# Mutating an antibody Fv against a Synergistaceae heme-binding protein

The binder covers two helical stretches of its target, a heme-binding protein from a Synergistaceae bacterium. This surface mixes glutamates with lysine and hydrophobic side chains, and is bordered by loops.

Target sequence: MALNLKKAESILKKAVLKSEELNLNVAIAIFDSENDLVLFQKMDNTPDLCVKLSQAKALTALKLMNDTDKFSYLVTKNTGILSGIRYEGSISLIGGGKIILENGLAVGALGISGGTEEQDVEVAAFAISDCV

Starting Fv: VH: DVQLQESGPSLVKPSQTLSLTCSVTGDSITSASWSWIRKFPGNRLEYMGYVTSSGSTPYNPSLKSRISITRDTSKNQYYLDLNSVTTEDTATYYCANYYRGYWGQGTLVTVSA VL: DIVLTQSPATLSVTPGNSVSLSCRASQSVSSSLHWYQQKSHESPRLLIKYASQRASGIPSRFRGRGRGTRFRLSINSVETEDFGMYFCQQSLLFPYTFGGGTKLEIK

Here is the predicted structure of the unmutated complex.
């Protein structure tokens, strides 16, 4: 099942709301399960690096079928995996990438970049809180 | 140094509107998000709602349509209006920027006939 | 709403000893769990943000740990000024919620 635009727009609006609460400017990237970009938004005054990083976080979550902060924890226990992943160029193990679920099925991924790691995770989790 | 101070009546009659003011010094109210939080007798805390830097106002659904949070940027103040109060709204009311840990001293509001 | 359950409700301790307070969430809050102290007649004071990060000006004897649904606040060598109420609070899902509190009192 593919991520439709209305669901992606709802996720985007929630990400913006939480970012404003935290006084953050973030880049927000939403990909479907086919690795195609569905929606992207850069809030004003967001650093340019966050554009690519937010997209990398979303795509990493899809490649790993897991949230980037959860997988990063597991990888720090295994340095061989960490070394291999660091060569991919478009992979980010920094928290803020999350799998989007619909009825328990992965339909896409969200990536957030612009705050601290904990803040990016918080924005991402808040944005998909209705997606189960 | 950011400081918040609540002001308003300490006694409100049932069915009236509880109106409180938070005065903020040391920062602009348009540069952050500002909250109202209340503490009931018995130490139960409830997050009521907030206003963002852009003016969006998310409210706790438990307050339905009774709550309104507004601001006046020229006075550097933001406000709580809670409509149709009952004795169950008796609480100490705090204004806060909770994620930075700035809280006002709190003001006790008693709702009594 | 996410329910935060704090235990114990009351903790009696002799100054100089160490204590640990518990907060359990009804569902995962990731690292979005914060700790507050409230002494009598004072406003809440932020101690720990994001499970383990001490807020500005907080002594190193306060330490937070946890992720997901289980969180702890430790106080090494409790001082007399540490007695009061302690609350956990989650900021992941709105409405944000608080635990019922743990009262730290002199033994």
């Amino acid at each position: 099942m593919a991520l439709n635009l209305k669901k992606a727009e709802s996720i985007l609006k929630k990400a913006v709301l939480k970012s404003e609460e935290l006084n953050l400017n973030v880049a927000i990237a939403i990909f479907d399960s086919e690795n195609d970009l569905v929606l992207f938004q850069k809030m004003d005054n967001t650093p340019d690096l966050c554009v690519k990083l937010s997209q990398a976080k979303a795509l990493t979550a899809l490649k790993l079928m897991n949230d980037t902060d959860k997988f990063s924890y597991l990888v720090t226990k295994n340095t061989g995996i960490l070394s291999g992943i660091r060569y991919e160029g478009s992979i980010s193990l920094i928290g803020g990438g999350k799998i989007i679920l619909e009825n328990g099925l992965a339909v896409g991924a969200l990536g957030i970049s612009g705050g601290t790691e904990e803040q990016d995770v918080e924005v991402a989790a808040f944005a998909i809180s209705d997606c189960v | 140094d950011v400081q918040l101070q609540e002001s308003g009546p300490s006694l409100v009659k049932p069915s009236q509107t509880l109106s409180l003011t938070c005065s903020v010094t040391g920062d602009s109210i348009t540069s952050a998000s500002w909250s109202w939080i209340r503490k009931f007798p018995g130490n139960r805390l409830e997050y009521m709602g907030y206003v963002t830097s852009s003016g969006s106002t998310p409210y706790n659904p438990s307050l339905k349509s009774r709550i309104s949070i507004t601001r006046d940027t020229s006075k550097n103040q933001y406000y709580l209006d809670l409509n149709s109060v009952t004795t169950e709204d008796t609480a100490t009311y705090y204004c806060a920027n909770y994620y930075r840990g700035y809280w006002g001293q709190g003001t006790l509001v008693t709702v009594s006939a | 709403d996410i329910v935060l359950t704090q235990s114990p409700a009351t903790l009696s301790v002799t100054p100089g000893n160490s204590v640990s307070l518990s907060c359990r969430a009804s569902q995962s809050v990731s690292s979005s769990l914060h700790w507050y102290q409230q002494k009598s007649h004072e406003s809440p004071r932020l101690l720990i943000k994001y499970a383990s990060q001490r807020a500005s000006g907080i002594p190193s004897r306060f330490r937070g740990r946890g992720r997901g649904t289980r969180f702890r606040l430790s106080i090494n060598s409790v001082e007399t000024e540490d007695f009061g109420m302690y609350f956990c609070q989650q900021s992941l899902l709105f409405p944000y919620t608080f635990g019922g509190g743990t009262k730290l009192e002199i033994k």

The heavy chain lies mainly against the target helix bearing L17, K18, E20, E21 and L22, and the light chain mainly against the helix spanning E118 to F126. Numbering is sequential along each chain, rather than by an antibody scheme. Binder residues are identified by chain; all others belong to the target.

All structures, and all judgements of whether binding rises or falls, are computed rather than measured. Each step mutates the best design so far, called the reference.

## Step 1. Heavy-chain 33 and light-chain 96

If heavy-chain S33→K and light-chain Y96→M are made, the binder is predicted to bind far worse. The serine, in CDR-H1, hydrogen-bonds to the backbone of E20 and E21, and the tyrosine, in CDR-L3, to K18 and E21. The variant yields no reliable bound structure. Lysine may be too long here, and methionine lacks the hydroxyl, but their effects cannot be separated.

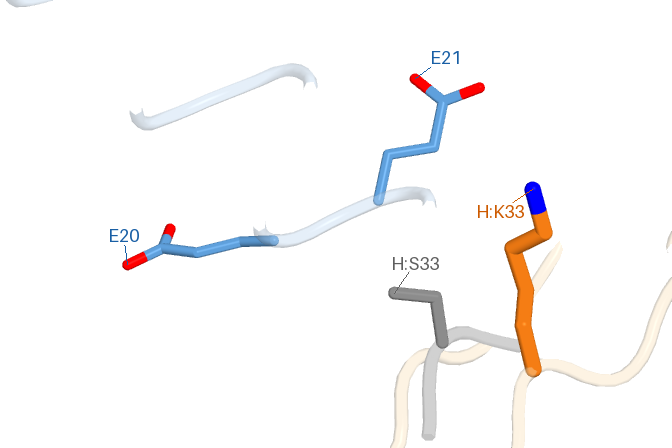
Heavy-chain S33→K near E20 and E21, with the old side chain gray, the new one orange and target residues blue. Dashes in these pictures mark polar contacts in a single prediction; the text counts only contacts that most of the models share.

## Step 2. Heavy-chain 33 and 50

Calculations indicate that heavy-chain S33→A with Y50→Q favors complex formation. Alanine gives up the backbone hydrogen bonds but still rests against E21, while glutamine in CDR-H2 preserves the tyrosine's hydrogen bond and packing with E21. Heavy-chain T52 and P58 lose their packing on E20 and L17. These contacts do not explain the gain, though smaller side chains may accommodate E21 more easily. This variant becomes the reference.

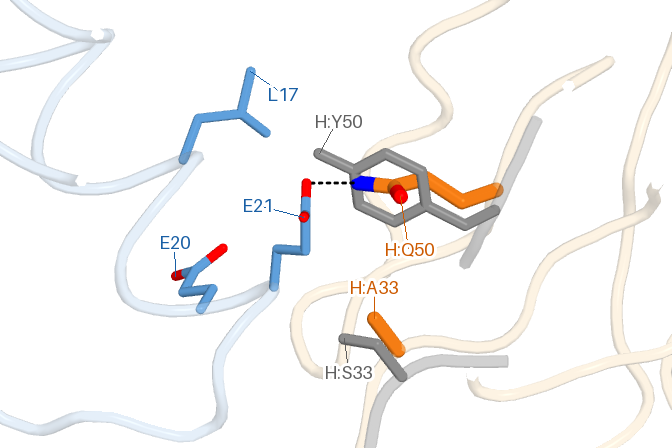
Heavy-chain S33→A and Y50→Q beside L17, E20 and E21.

## Step 3. Heavy-chain 53 and light-chain 31 and 50

With heavy-chain S53→Y and light-chain S31→I and Y50→H, the modelled interaction is severely undermined. The new tyrosine packs against E20, and the isoleucine against E118 and V121, where the serines made little contact. Histidine in CDR-L2, however, holds only E122, whereas tyrosine also covered E118 and Q119. Light-chain S32 and Q53 lose hydrogen bonds to E122 and E118, suggesting that the added packing cannot offset a looser hold on this helix.

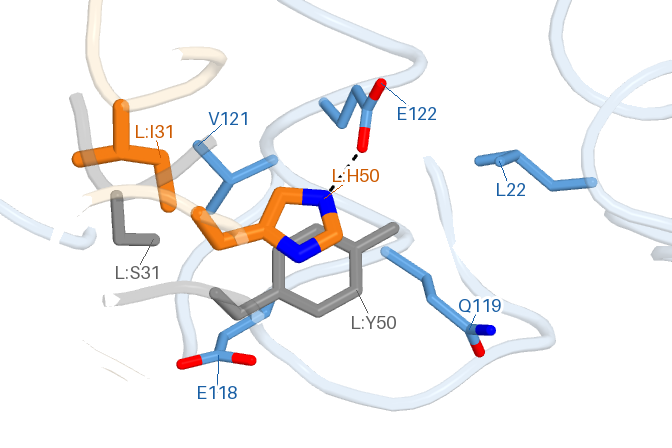
Light-chain Y50→H and S31→I with L22, E118, Q119, V121 and E122.

## Step 4. Heavy-chain 99 and light-chain 96

Versus the reference, heavy-chain Y99→H with light-chain Y96→F is predicted to bind far worse. Histidine in CDR-H3 still packs on E21 and L22 and hydrogen-bonds to E21, where tyrosine bonded to the backbone. Phenylalanine stays against E21 but cannot hydrogen-bond to it or to K18, and heavy-chain Y98 loses its packing on E21. The missing light-chain hydroxyl is a plausible cause, although it is not tested alone.

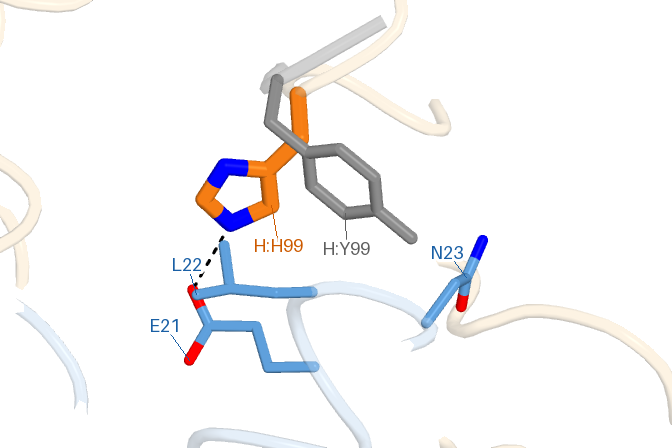
Heavy-chain Y99→H with E21, L22 and N23.

## Step 5. Heavy-chain 31 and 99

The predicted effect of heavy-chain S31→G and Y99→R is weaker binding. Position 31 loses its backbone hydrogen bond to N23. Arginine forms salt bridges with E21 and E122, but abandons the tyrosine's packing on E21 and L22 and brings positive charge close to K18. Heavy-chain T52 and P58 gain contacts, while heavy-chain Y98 no longer packs on E21. Charge pairing may be a poor substitute for a ring here.

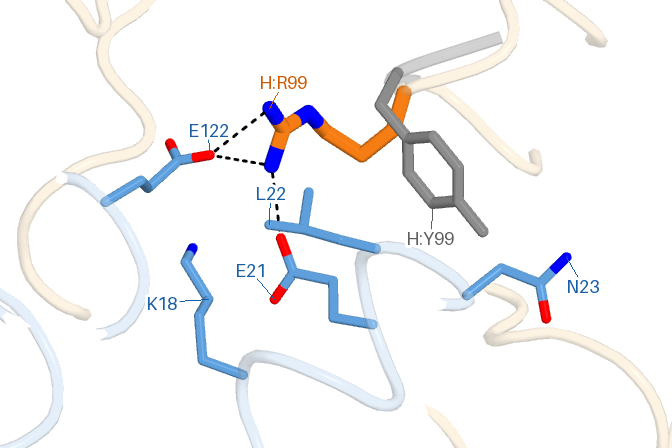
Heavy-chain Y99→R among K18, E21, L22, N23 and E122.

## Step 6. Light-chain 91 and 96

The light-chain S91→R, Y96→W variant, set against the reference, is expected to bind far more weakly. The original CDR-L3 pair links both helices: serine bonds to E122 and, through its backbone, to K18, while tyrosine bonds to K18 and E21. No dependable complex emerges, perhaps because two larger side chains crowd this junction.

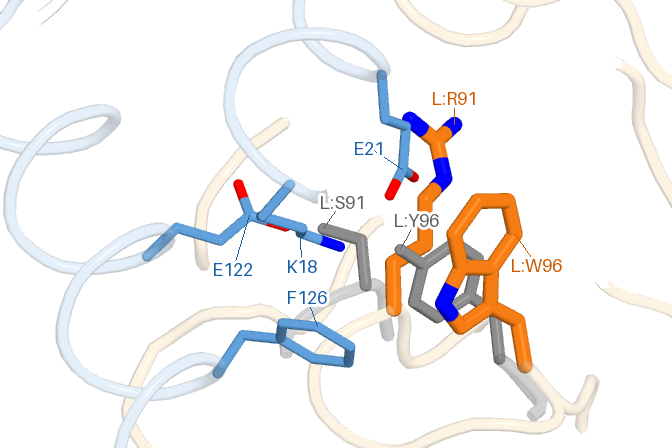
Light-chain Y96→W and S91→R with K18, E21, E122 and F126.

## Step 7. Light-chain 50, 92 and 96

If light-chain Y50→N, L92→F and Y96→K are introduced, predicted binding falls sharply. The original residues cover E118, Q119, E122 and A125 and bond to K18 and E21. The variant cannot be placed with confidence, so its contacts are unknown. Losing two interface tyrosines and adding a lysine near K18 could both contribute.

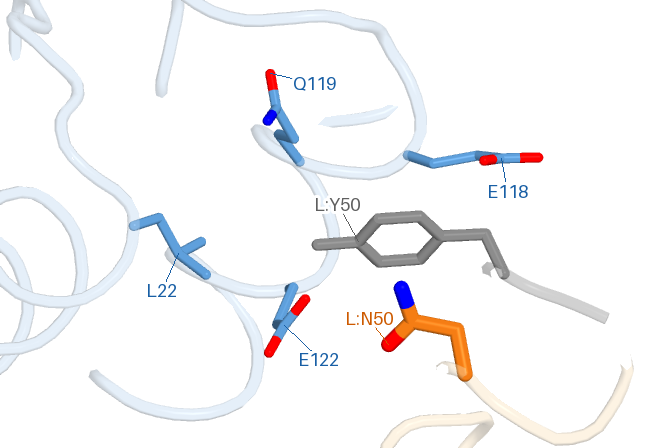
Light-chain Y50→N with L22, E118, Q119 and E122.

## Step 8. Heavy-chain 31 and light-chain 32

Calculations indicate that heavy-chain S31→G with light-chain S32→Q strongly disfavors complex formation. This time glycine keeps the backbone bond to N23. Glutamine in CDR-L1 packs on E122 but loses the serine's hydrogen bond, suggesting that a short donor fits better. Heavy-chain P58 regains L17, but heavy-chain Q50 and light-chain Y50 lose packing on E21 and Q119, respectively.

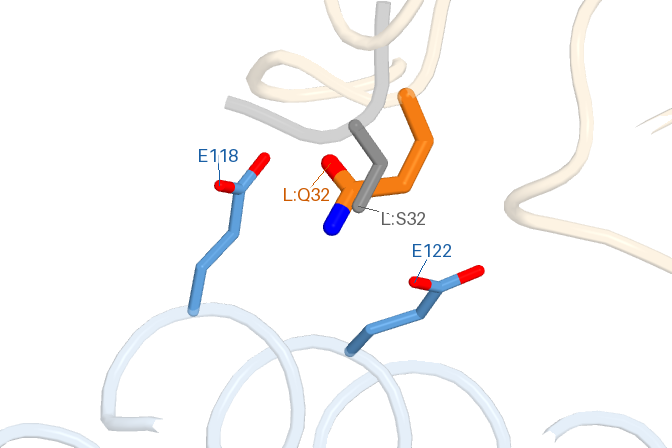
Light-chain S32→Q beside E118 and E122.

## Step 9. Heavy-chain 50 and 100

Due to heavy-chain Q50→K and R100→E, the computed interaction is greatly weakened. Lysine still packs on E21, replacing the glutamine's hydrogen bond with a salt bridge. Arginine only grazed N23, and glutamate makes no lasting contact. The contacts do not account for the loss; burying a lysine, or adding negative charge near an acidic surface, may be costly.

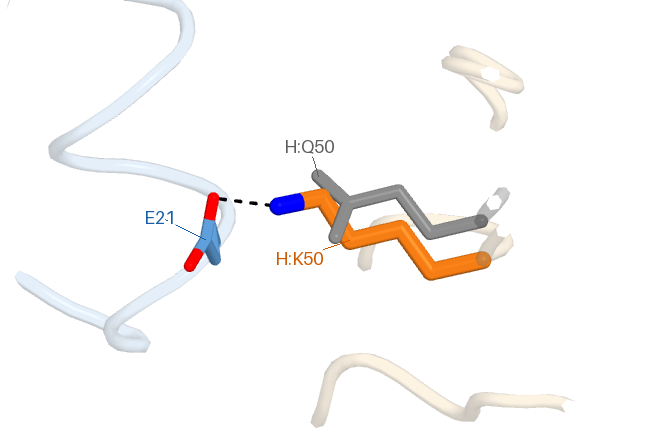
Heavy-chain Q50→K beside E21.

## Step 10. Heavy-chain 56 and 58 and light-chain 92

Versus the reference, heavy-chain S56→N and P58→K with light-chain L92→F give weaker predicted binding. Asparagine packs on L17, and lysine forms a salt bridge with E21 and lies against F126, where their predecessors contributed little. Phenylalanine keeps the leucine's contact with A125 but loses E122. As in steps 5 and 9, a new salt bridge to E21 does not ensure a gain.

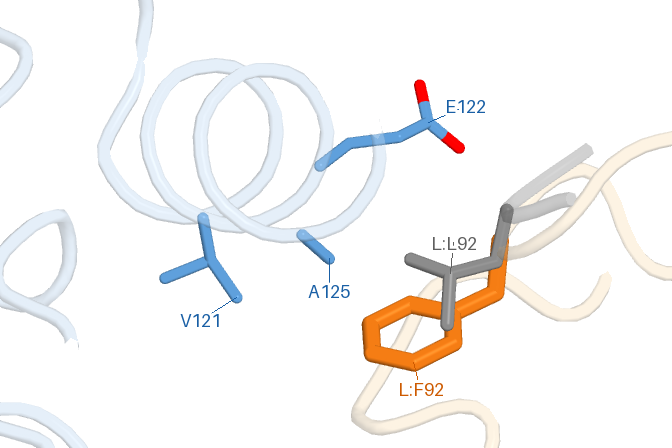
Light-chain L92→F with V121, E122 and A125.

## Step 11. Light-chain 30 and 92

The expected effect of light-chain S30→E and L92→K is much weaker binding. Serine only brushed D69 and V121; glutamate pairs with K98 but approaches the like-charged D67. Lysine packs on A125 and S129, leaving E122. Although heavy-chain T52 and light-chain Y96 gain contacts, packing on E21, Q119 and E122 is lost elsewhere. Repulsion and a shifted fit may outweigh the salt bridge.

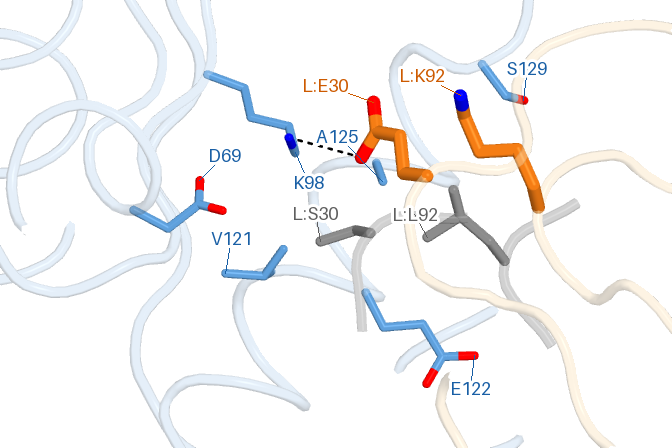
Light-chain L92→K and S30→E with D69, K98, V121, E122, A125 and S129.

## Step 12. Heavy-chain 98 and light-chain 93 and 96

The variant carrying heavy-chain Y98→Q and light-chain L93→I and Y96→D is expected to bind far more weakly than the reference. Both tyrosines hydrogen-bond to and pack on E21, while the leucine rests on S129. No credible bound arrangement is found. Removing both rings and placing an aspartate near E21 probably matters more than the conservative isoleucine.

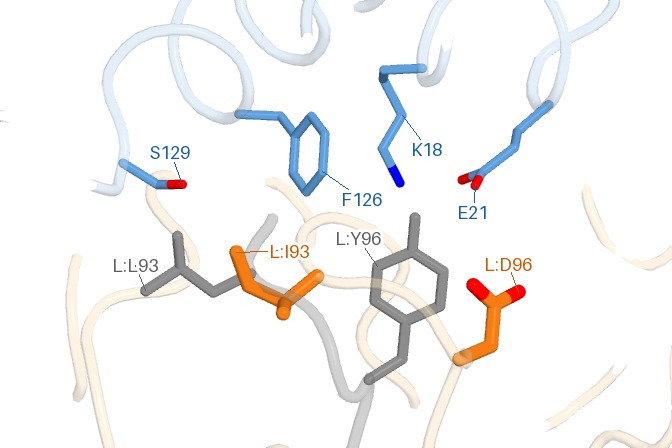
Light-chain Y96→D and L93→I with K18, E21, F126 and S129.

## Step 13. Heavy-chain 52 and 58

If heavy-chain T52→V and P58→L are made, the binder is predicted to bind better. In the reference, threonine scarcely reaches L17 and E20, and proline has no stable contact. Valine packs on L17, E20 and E21, and leucine on L17. These CDR-H2 side chains plausibly bury the target leucine and the glutamates' nonpolar stems without disturbing existing hydrogen bonds. The pair is carried forward.

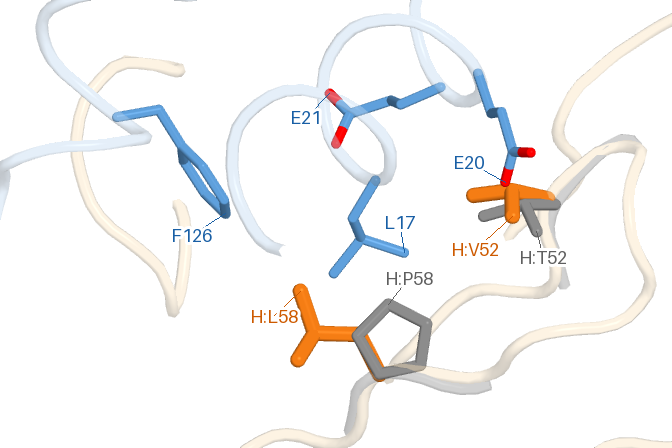
Heavy-chain T52→V and P58→L with L17, E20, E21 and F126.

## Step 14. Heavy-chain 99 and light-chain 34

Calculations indicate that heavy-chain Y99→N with light-chain H34→K strongly disfavors binding. Asparagine retains L22 but loses the tyrosine's packing and backbone bond at E21. Lysine makes no steady contact, although the histidine lay at the fringe of E122. Light-chain Q53 and L92 also release E118 and E122, so the hold on both helices appears to loosen.

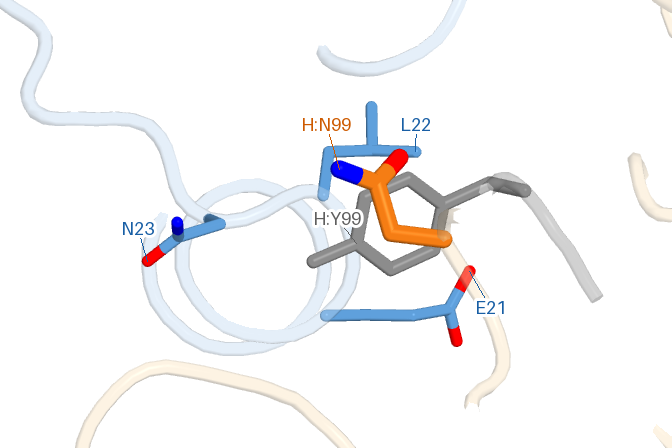
Heavy-chain Y99→N with E21, L22 and N23.

## Step 15. Heavy-chain 32 and 53 and light-chain 92

With heavy-chain A32→D and S53→P and light-chain L92→Y, the modelled interaction is reinforced. Aspartate makes only marginal contact with N23, while proline packs on E20, which serine hardly reached. Tyrosine keeps A125 and trades packing on E122 for a hydrogen bond to K98, which phenylalanine in step 10 could not offer. Hydrogen bonds from heavy-chain S31 and Y99 and light-chain Q53 disappear. The new contacts may compensate, though no single mutation can be credited. All three are kept.

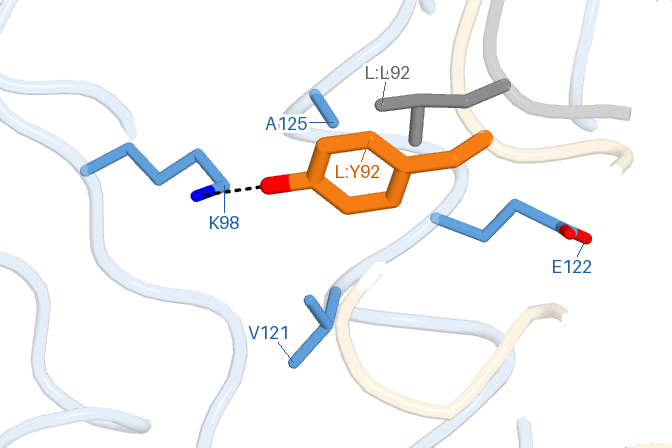
Light-chain L92→Y with K98, V121, E122 and A125.

## The resulting design

The best design combines steps 2, 13 and 15. It has a confidently modelled interface and is predicted to bind far better than the starting Fv.

Final Fv: VH: DVQLQESGPSLVKPSQTLSLTCSVTGDSITSDAWSWIRKFPGNRLEYMGQVVPSGSTLYNPSLKSRISITRDTSKNQYYLDLNSVTTEDTATYYCANYYRGYWGQGTLVTVSA VL: DIVLTQSPATLSVTPGNSVSLSCRASQSVSSSLHWYQQKSHESPRLLIKYASQRASGIPSRFRGRGRGTRFRLSINSVETEDFGMYFCQQSYLFPYTFGGGTKLEIK

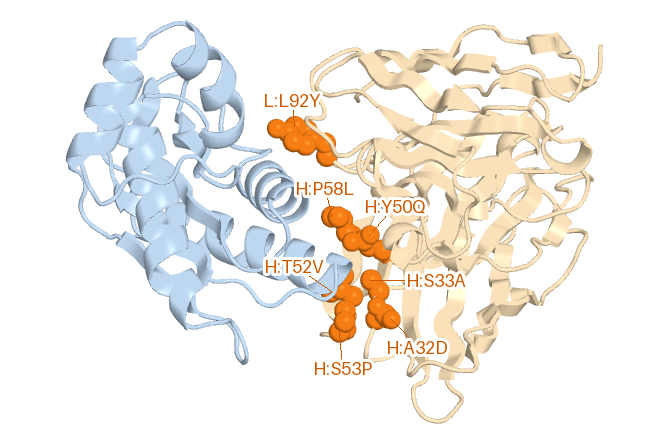
The final complex, with the target pale blue, the binder pale orange and side chains that differ from the start as orange spheres.

## What the target asks of a binder

The predictions favor neutral hydrogen-bonding side chains around K18, E21 and E122. Heavy-chain Q50 and Y98 and light-chain Y96 bond to E21, the two tyrosines also reaching K18, while heavy-chain Y99 covers E21 and L22. E122 is held by light-chain Y50 and the short serines at light-chain 32 and 91.

Around this core, the models favor compact nonpolar packing: heavy-chain A33, V52 and P53 against the L17–E21 stretch, and heavy-chain L58, which finally settles on F126 alongside light-chain F94. A tyrosine at light-chain 92 both covers A125 and reaches K98.

The predictions argue against replacing light-chain Y50 or Y96 or heavy-chain Y99, enlarging the serines at E122, or adding lysine or arginine simply to match the target's glutamates. Every such variant fares worse, although each carries other mutations, so these preferences remain inferences.